# Substitutions in a minibinder against a Bacteroidota SRPBCC protein

The target was an SRPBCC domain-containing protein from Bacteroidota, possibly a single domain of it. Its site consisted mostly of loops, with adjoining strand and helix residues. The binder was a 94-residue minibinder. All structures and binding outcomes described here were predicted computationally, and none was measured.

Target sequence: MKTQEITESTATESFEYSFESSKSPEEVFQVLMEIDQWWSGLHGETIAGESQKLNDEFAFRAGKGAHYSKQKLIEFLPNKRIGWQVLESNLSFLKDSSEWTDTKIGFDISEKEHGTLVTFTHEGLVPQFECYTSCAGAWTKYMENLEEKLT

Starting binder: SSELLERAEERMLNFLRRQLGVSEEDINELRKKLEKKLEKAKTISEVKEAFKETFEEGARKAGLEEEDEEDLEEMNDFMMDFIFGDLEAEEENQ

Binder helix 1 initially lay against target G65, A66, S92, F93 and E130. Helix 4 presented acidic side chains to target K64 and set its F78 and F82 against target H43 and F93. Each candidate was built from, and compared with, the best design so far, called the parent sequence.

## 1. R18M and E74D

With R18M and E74D, the modelled interface deteriorated sharply. Binder R18 had hydrogen-bonded to the backbone of target S92 and L94, and binder E74 had formed a salt bridge with target K64. Methionine cannot donate such bonds and aspartate has less reach, but no reliable binding arrangement emerged to test either explanation.

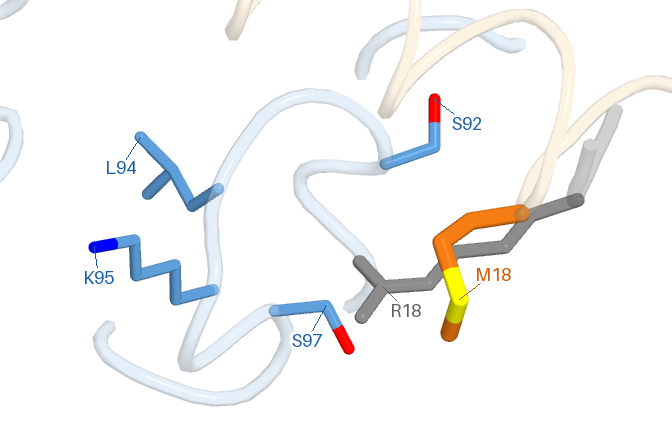
R18M near target S92, L94, K95 and S97, with the old side chain gray, the new one orange and target residues blue. These views use one predicted model apiece and draw its polar contacts as dashes; the text counts only contacts that most of the models share.

## 2. F15Y and E74R

The modelled interface deteriorated under F15Y and E74R. Binder Y15 kept the contact with target A66, reached F93 and hydrogen-bonded to the G63 backbone. Binder R74, however, gave up the salt bridge to target K64 and only grazed G44. The charge reversal probably outweighed the tyrosine's gains.

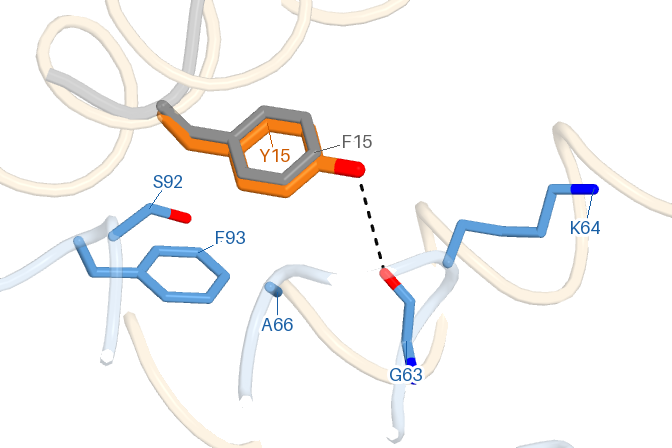
F15Y with target G63, K64, A66, S92 and F93.

## 3. R18L and D81T

Combining R18L with D81T caused a severe deterioration, and the complex could not be modelled with confidence. Leucine cannot reproduce the arginine's bonds to the target backbone, and threonine may have disturbed the hydrogen bond between binder D81 and target H43.

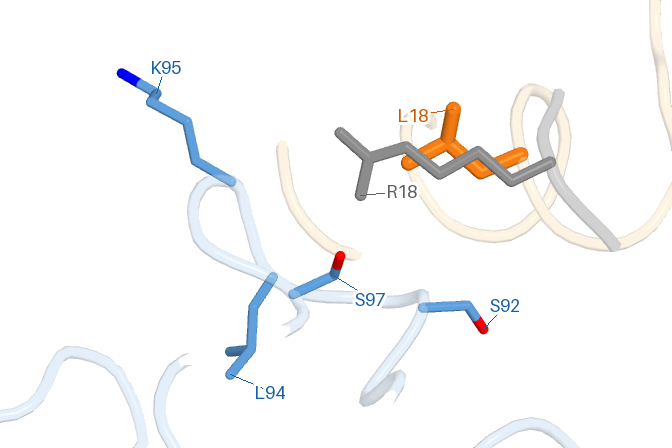
R18L beside target S92, L94, K95 and S97.

## 4. E74Y, D81H and F82L

The candidate carrying E74Y, D81H and F82L also deteriorated greatly, leaving no dependable model of the complex. It removed the binder acids facing target K64 and H43 and shrank a side chain nestled among target H43, F93, S134, C135 and A138. These effects could not be separated.

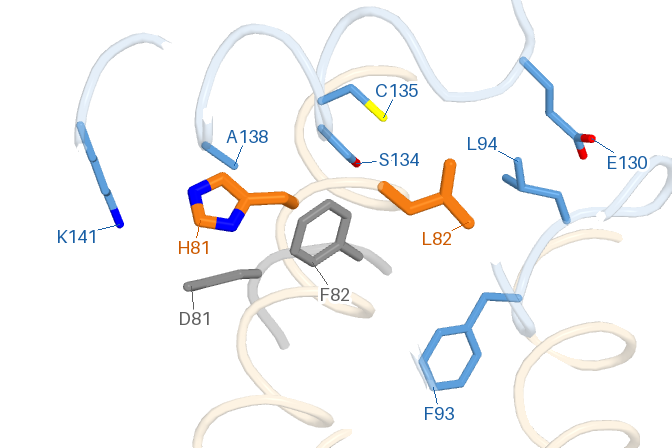
F82L and D81H with target F93, S134, C135, A138 and K141.

## 5. F15V, D71Q and D77S

F15V, D71Q and D77S together made the modelled interface deteriorate. Binder V15 touched target F93 instead of A66, and binder Q71 stayed against target K64 without the former salt bridge. Binder S77 gained hydrogen bonds to target H43 and the L42 backbone, apparently too little compensation.

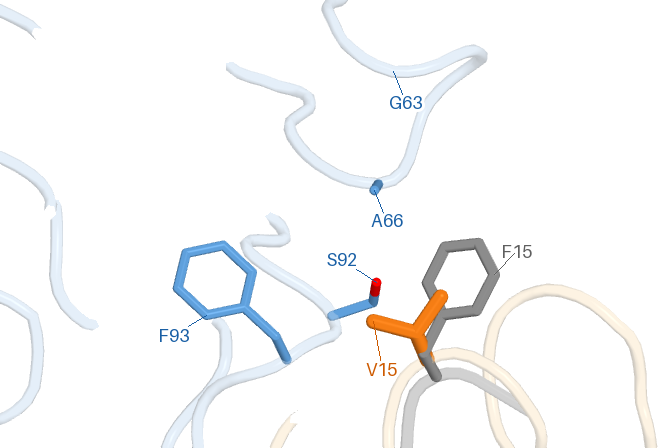
F15V among target G63, A66, S92 and F93.

## 6. R11Q and G85A

With R11Q and G85A, the modelled interface improved greatly. Binder Q11 stayed against target F93 and held E130 by a hydrogen bond in place of the arginine's salt bridge and backbone bond. Binder A85 rested on target T133 and S134, which glycine had only brushed. Alanine also favors helices, so it may have steadied helix 4, although neither substitution was tested alone. This candidate became the parent sequence.

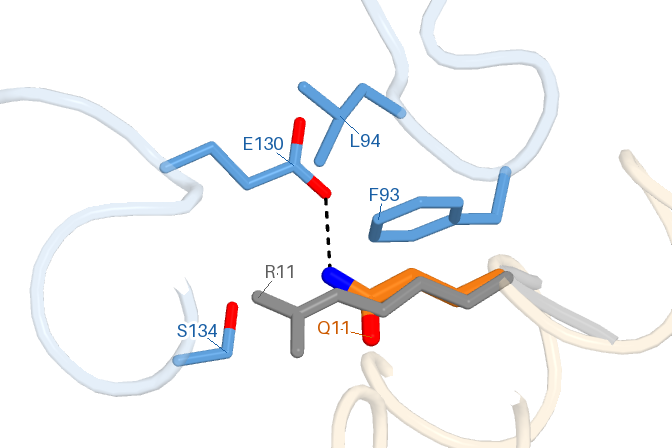
R11Q next to target F93, L94, E130 and S134.

## 7. N14D and R18M

A steep deterioration followed N14D and R18M. In the parent sequence, binder N14 had hydrogen-bonded to the backbone of target F93, and binder R18 to that of target S92, L94 and K95. Neither replacement kept a lasting contact, suggesting that this loop's backbone needed hydrogen-bond donors.

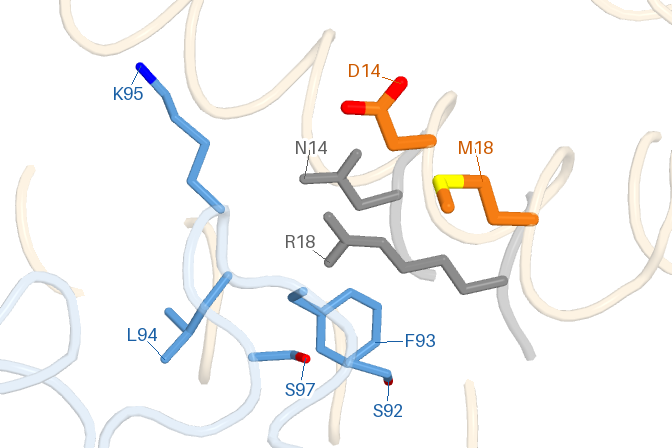
R18M and N14D along target S92, F93, L94, K95 and S97.

## 8. R7T, R18W and E74M

The modelled interface deteriorated heavily with R7T, R18W and E74M. Binder T7 lost a marginal contact with target E130, and binder W18 merely skimmed target S92. Binder M74 still touched target K64 but lacked the glutamate's salt bridge and its bond to the G44 backbone. Bulk appeared a poor replacement for these polar interactions.

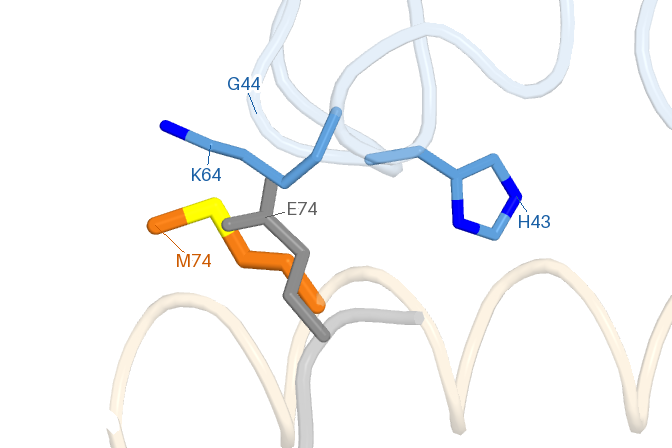
E74M with target H43, G44 and K64.

## 9. Q11T, A85R and D86Q

Introducing Q11T, A85R and D86Q led to a deterioration. The shorter binder T11 retained target F93 but lost the hydrogen bond to E130. Binder R85 shifted from target T133 toward G137, and binder Q86 bonded to the target E130 backbone instead of T133. The looser hold on T133 may have contributed.

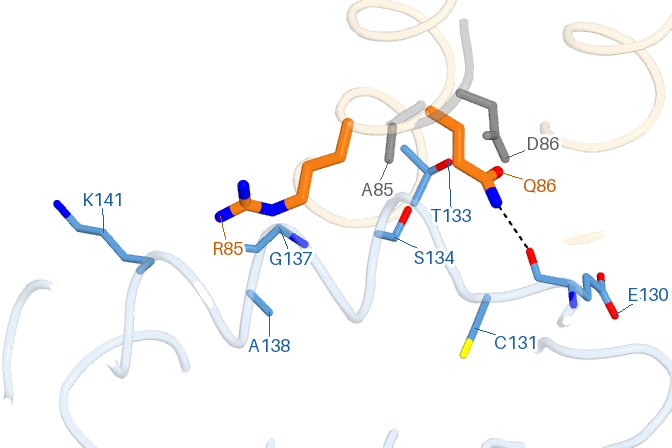
A85R and D86Q near target E130, T133, S134 and G137.

## 10. Q19I and E74D

Q19I with E74D produced a large deterioration. Binder I19 moved from target G65 to S92. Binder D74 kept its charge but made neither the salt bridge to target K64 nor the bond to the G44 backbone, which suggested that side-chain length mattered there too.

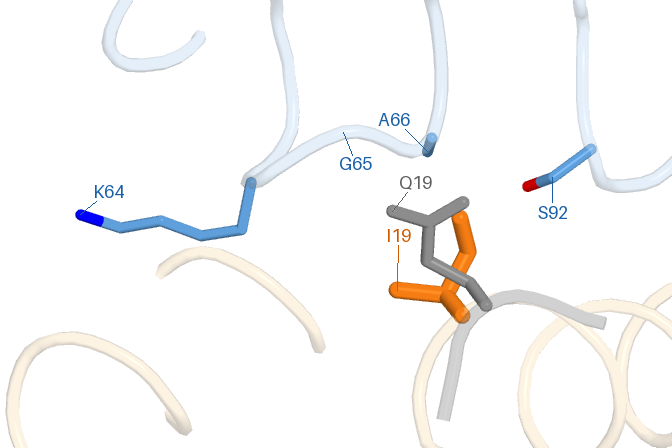
Q19I beside target K64, G65, A66 and S92.

## 11. R18T, F78I and D81L

Under R18T, F78I and D81L, the modelled interface deteriorated drastically. Binder T18 disengaged from the target's S92 loop, and binder Q11 and N14 no longer rested on target F93. Binder I78 kept most of the phenylalanine's neighbors but lost target H67, while binder L81 added target S134. The weakened grip of helix 1 was one plausible cause.

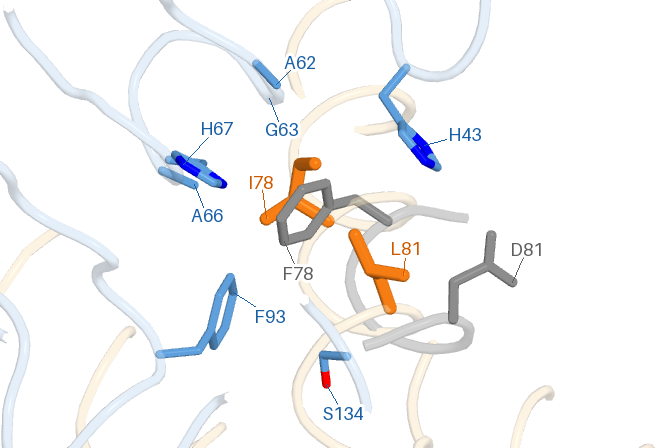
F78I and D81L among target H43, A62, A66, H67, F93 and S134.

## 12. Q11E, E74P and M75F

The combination of Q11E, E74P and M75F deteriorated badly. Binder E11 put a negative charge near target E130, and binder F75 turned from target K64 to A66. Binder P74, a likely helix breaker, lost the salt bridge to target K64, as did the unchanged binder D71. Repulsion and helix distortion may both have played a part.

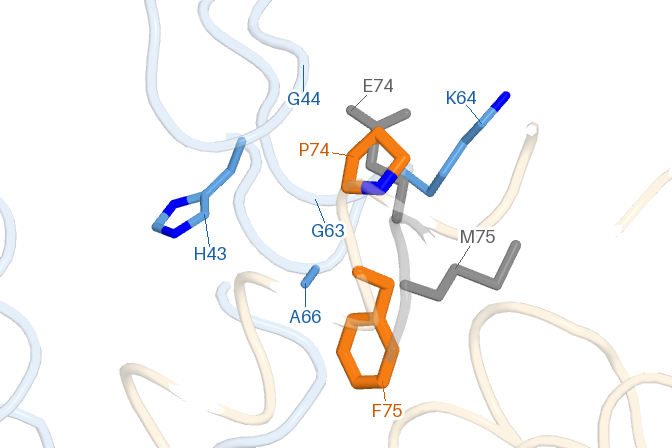
E74P and M75F with target H43, G44, G63, K64 and A66.

## 13. Q19H and D86T

The modelled interface deteriorated when Q19H was paired with D86T. Binder H19 remained on target G65 and gained a hydrogen bond to the K64 backbone. Binder T86 still touched target T133 but no longer hydrogen-bonded to it, perhaps the costlier change.

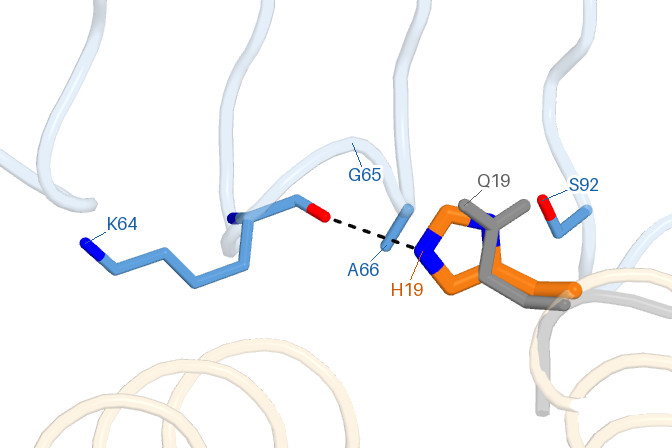
Q19H near target K64, G65, A66 and S92.

## 14. F15Q, D77P and F78Y

F15Q, D77P and F78Y brought a major deterioration. Polar binder Q15 kept only a faint contact with target A66, and binder Y78 lost target H67. Binder position 77 remained peripheral to target H43, so any harm from proline probably came through helix 4 itself.

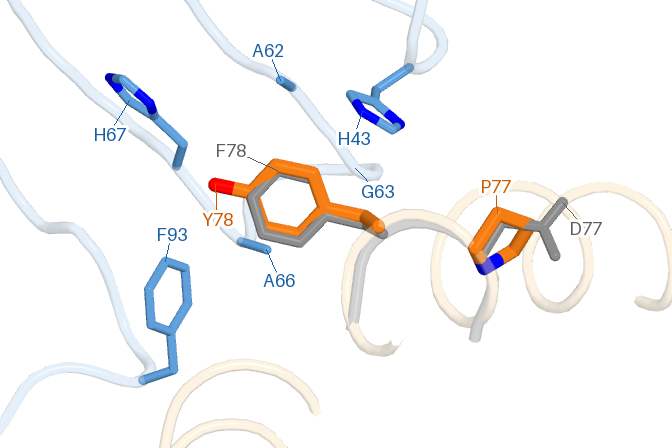
F78Y and D77P with target H43, A62, G63, A66, H67 and F93.

## 15. R7K, F15L and F82M

With R7K, F15L and F82M, the modelled interface improved. Binder K7 hydrogen-bonded to the backbone of target E130, which arginine had hardly reached. Binder L15 extended its contact from target A66 to S92 and F93, and binder M82 exchanged target H43 for C135 while retaining F93 and S134. Binder Q19 also gained bonds to target S92 and the G65 backbone. The flexible nonpolar side chains may have fitted better, though the credit could not be divided. This candidate became the parent sequence.

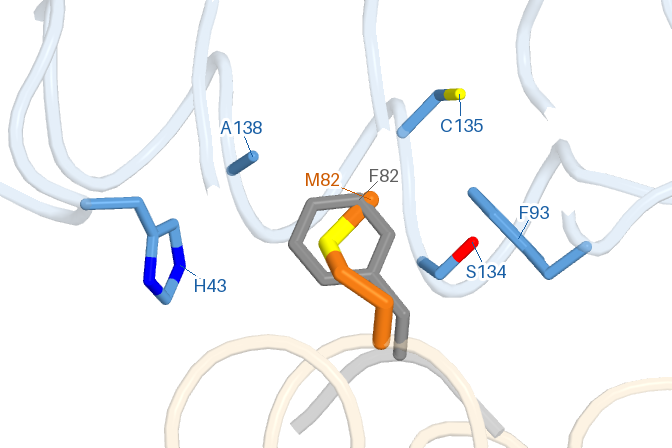
F82M among target H43, F93, S134, C135 and A138.

## 16. R18N, E49Q and M79A

R18N, E49Q and M79A left the modelled interface essentially unchanged, and the parent sequence was retained. Binder positions 49 and 79 had no sustained target contact before or after. Binder N18 lost the bonds to target L94 and K95 but kept that to the S92 backbone, suggesting that a smaller donor could suffice in this setting.

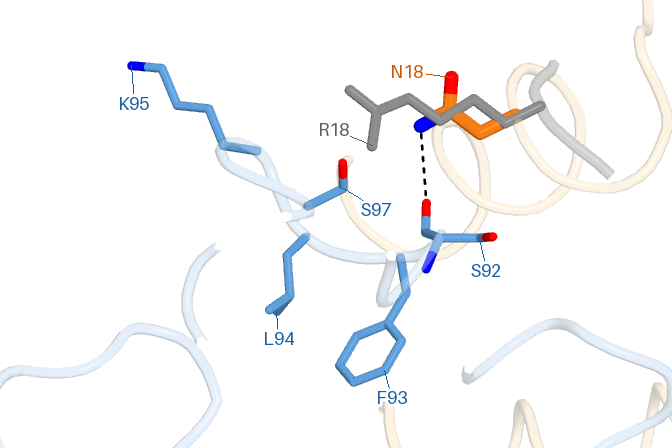
R18N beside target S92, F93, L94, K95 and S97.

## Best design and the target's preferences

The best design was candidate 15, carrying R7K, R11Q, F15L, F82M and G85A. Its interface was confidently modelled and greatly improved over the start.

Final binder: SSELLEKAEEQMLNLLRRQLGVSEEDINELRKKLEKKLEKAKTISEVKEAFKETFEEGARKAGLEEEDEEDLEEMNDFMMDMIFADLEAEEENQ

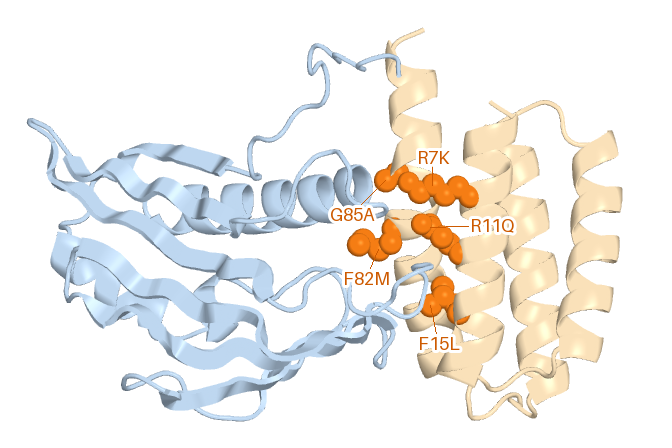
The final complex, with the target pale blue, the binder pale orange and side chains differing from the start as orange spheres.

Because substitutions came in groups, preferences at single positions remained inferences. The predictions favored a nonpolar center around target F93, formed by binder L15, F78 and M82, with the small A85 against target T133 and S134. Around it they favored hydrogen bonding: binder K7 and Q11 to target E130, N14 and R18 to the backbone of the target's S92 loop, Q19 to target G65 and S92, D81 to target H43, and D86 to target T133. Acidic binder D71 and the longer E74 suited target K64.

The predictions disfavored candidates in which binder position 18 lost its backbone bonding, although asparagine, which kept some, was tolerated. They also argued against replacing binder E74 or F78, removing the acid at binder 71 or 86, placing an acid at binder 11 beside target E130, and putting proline in helix 4.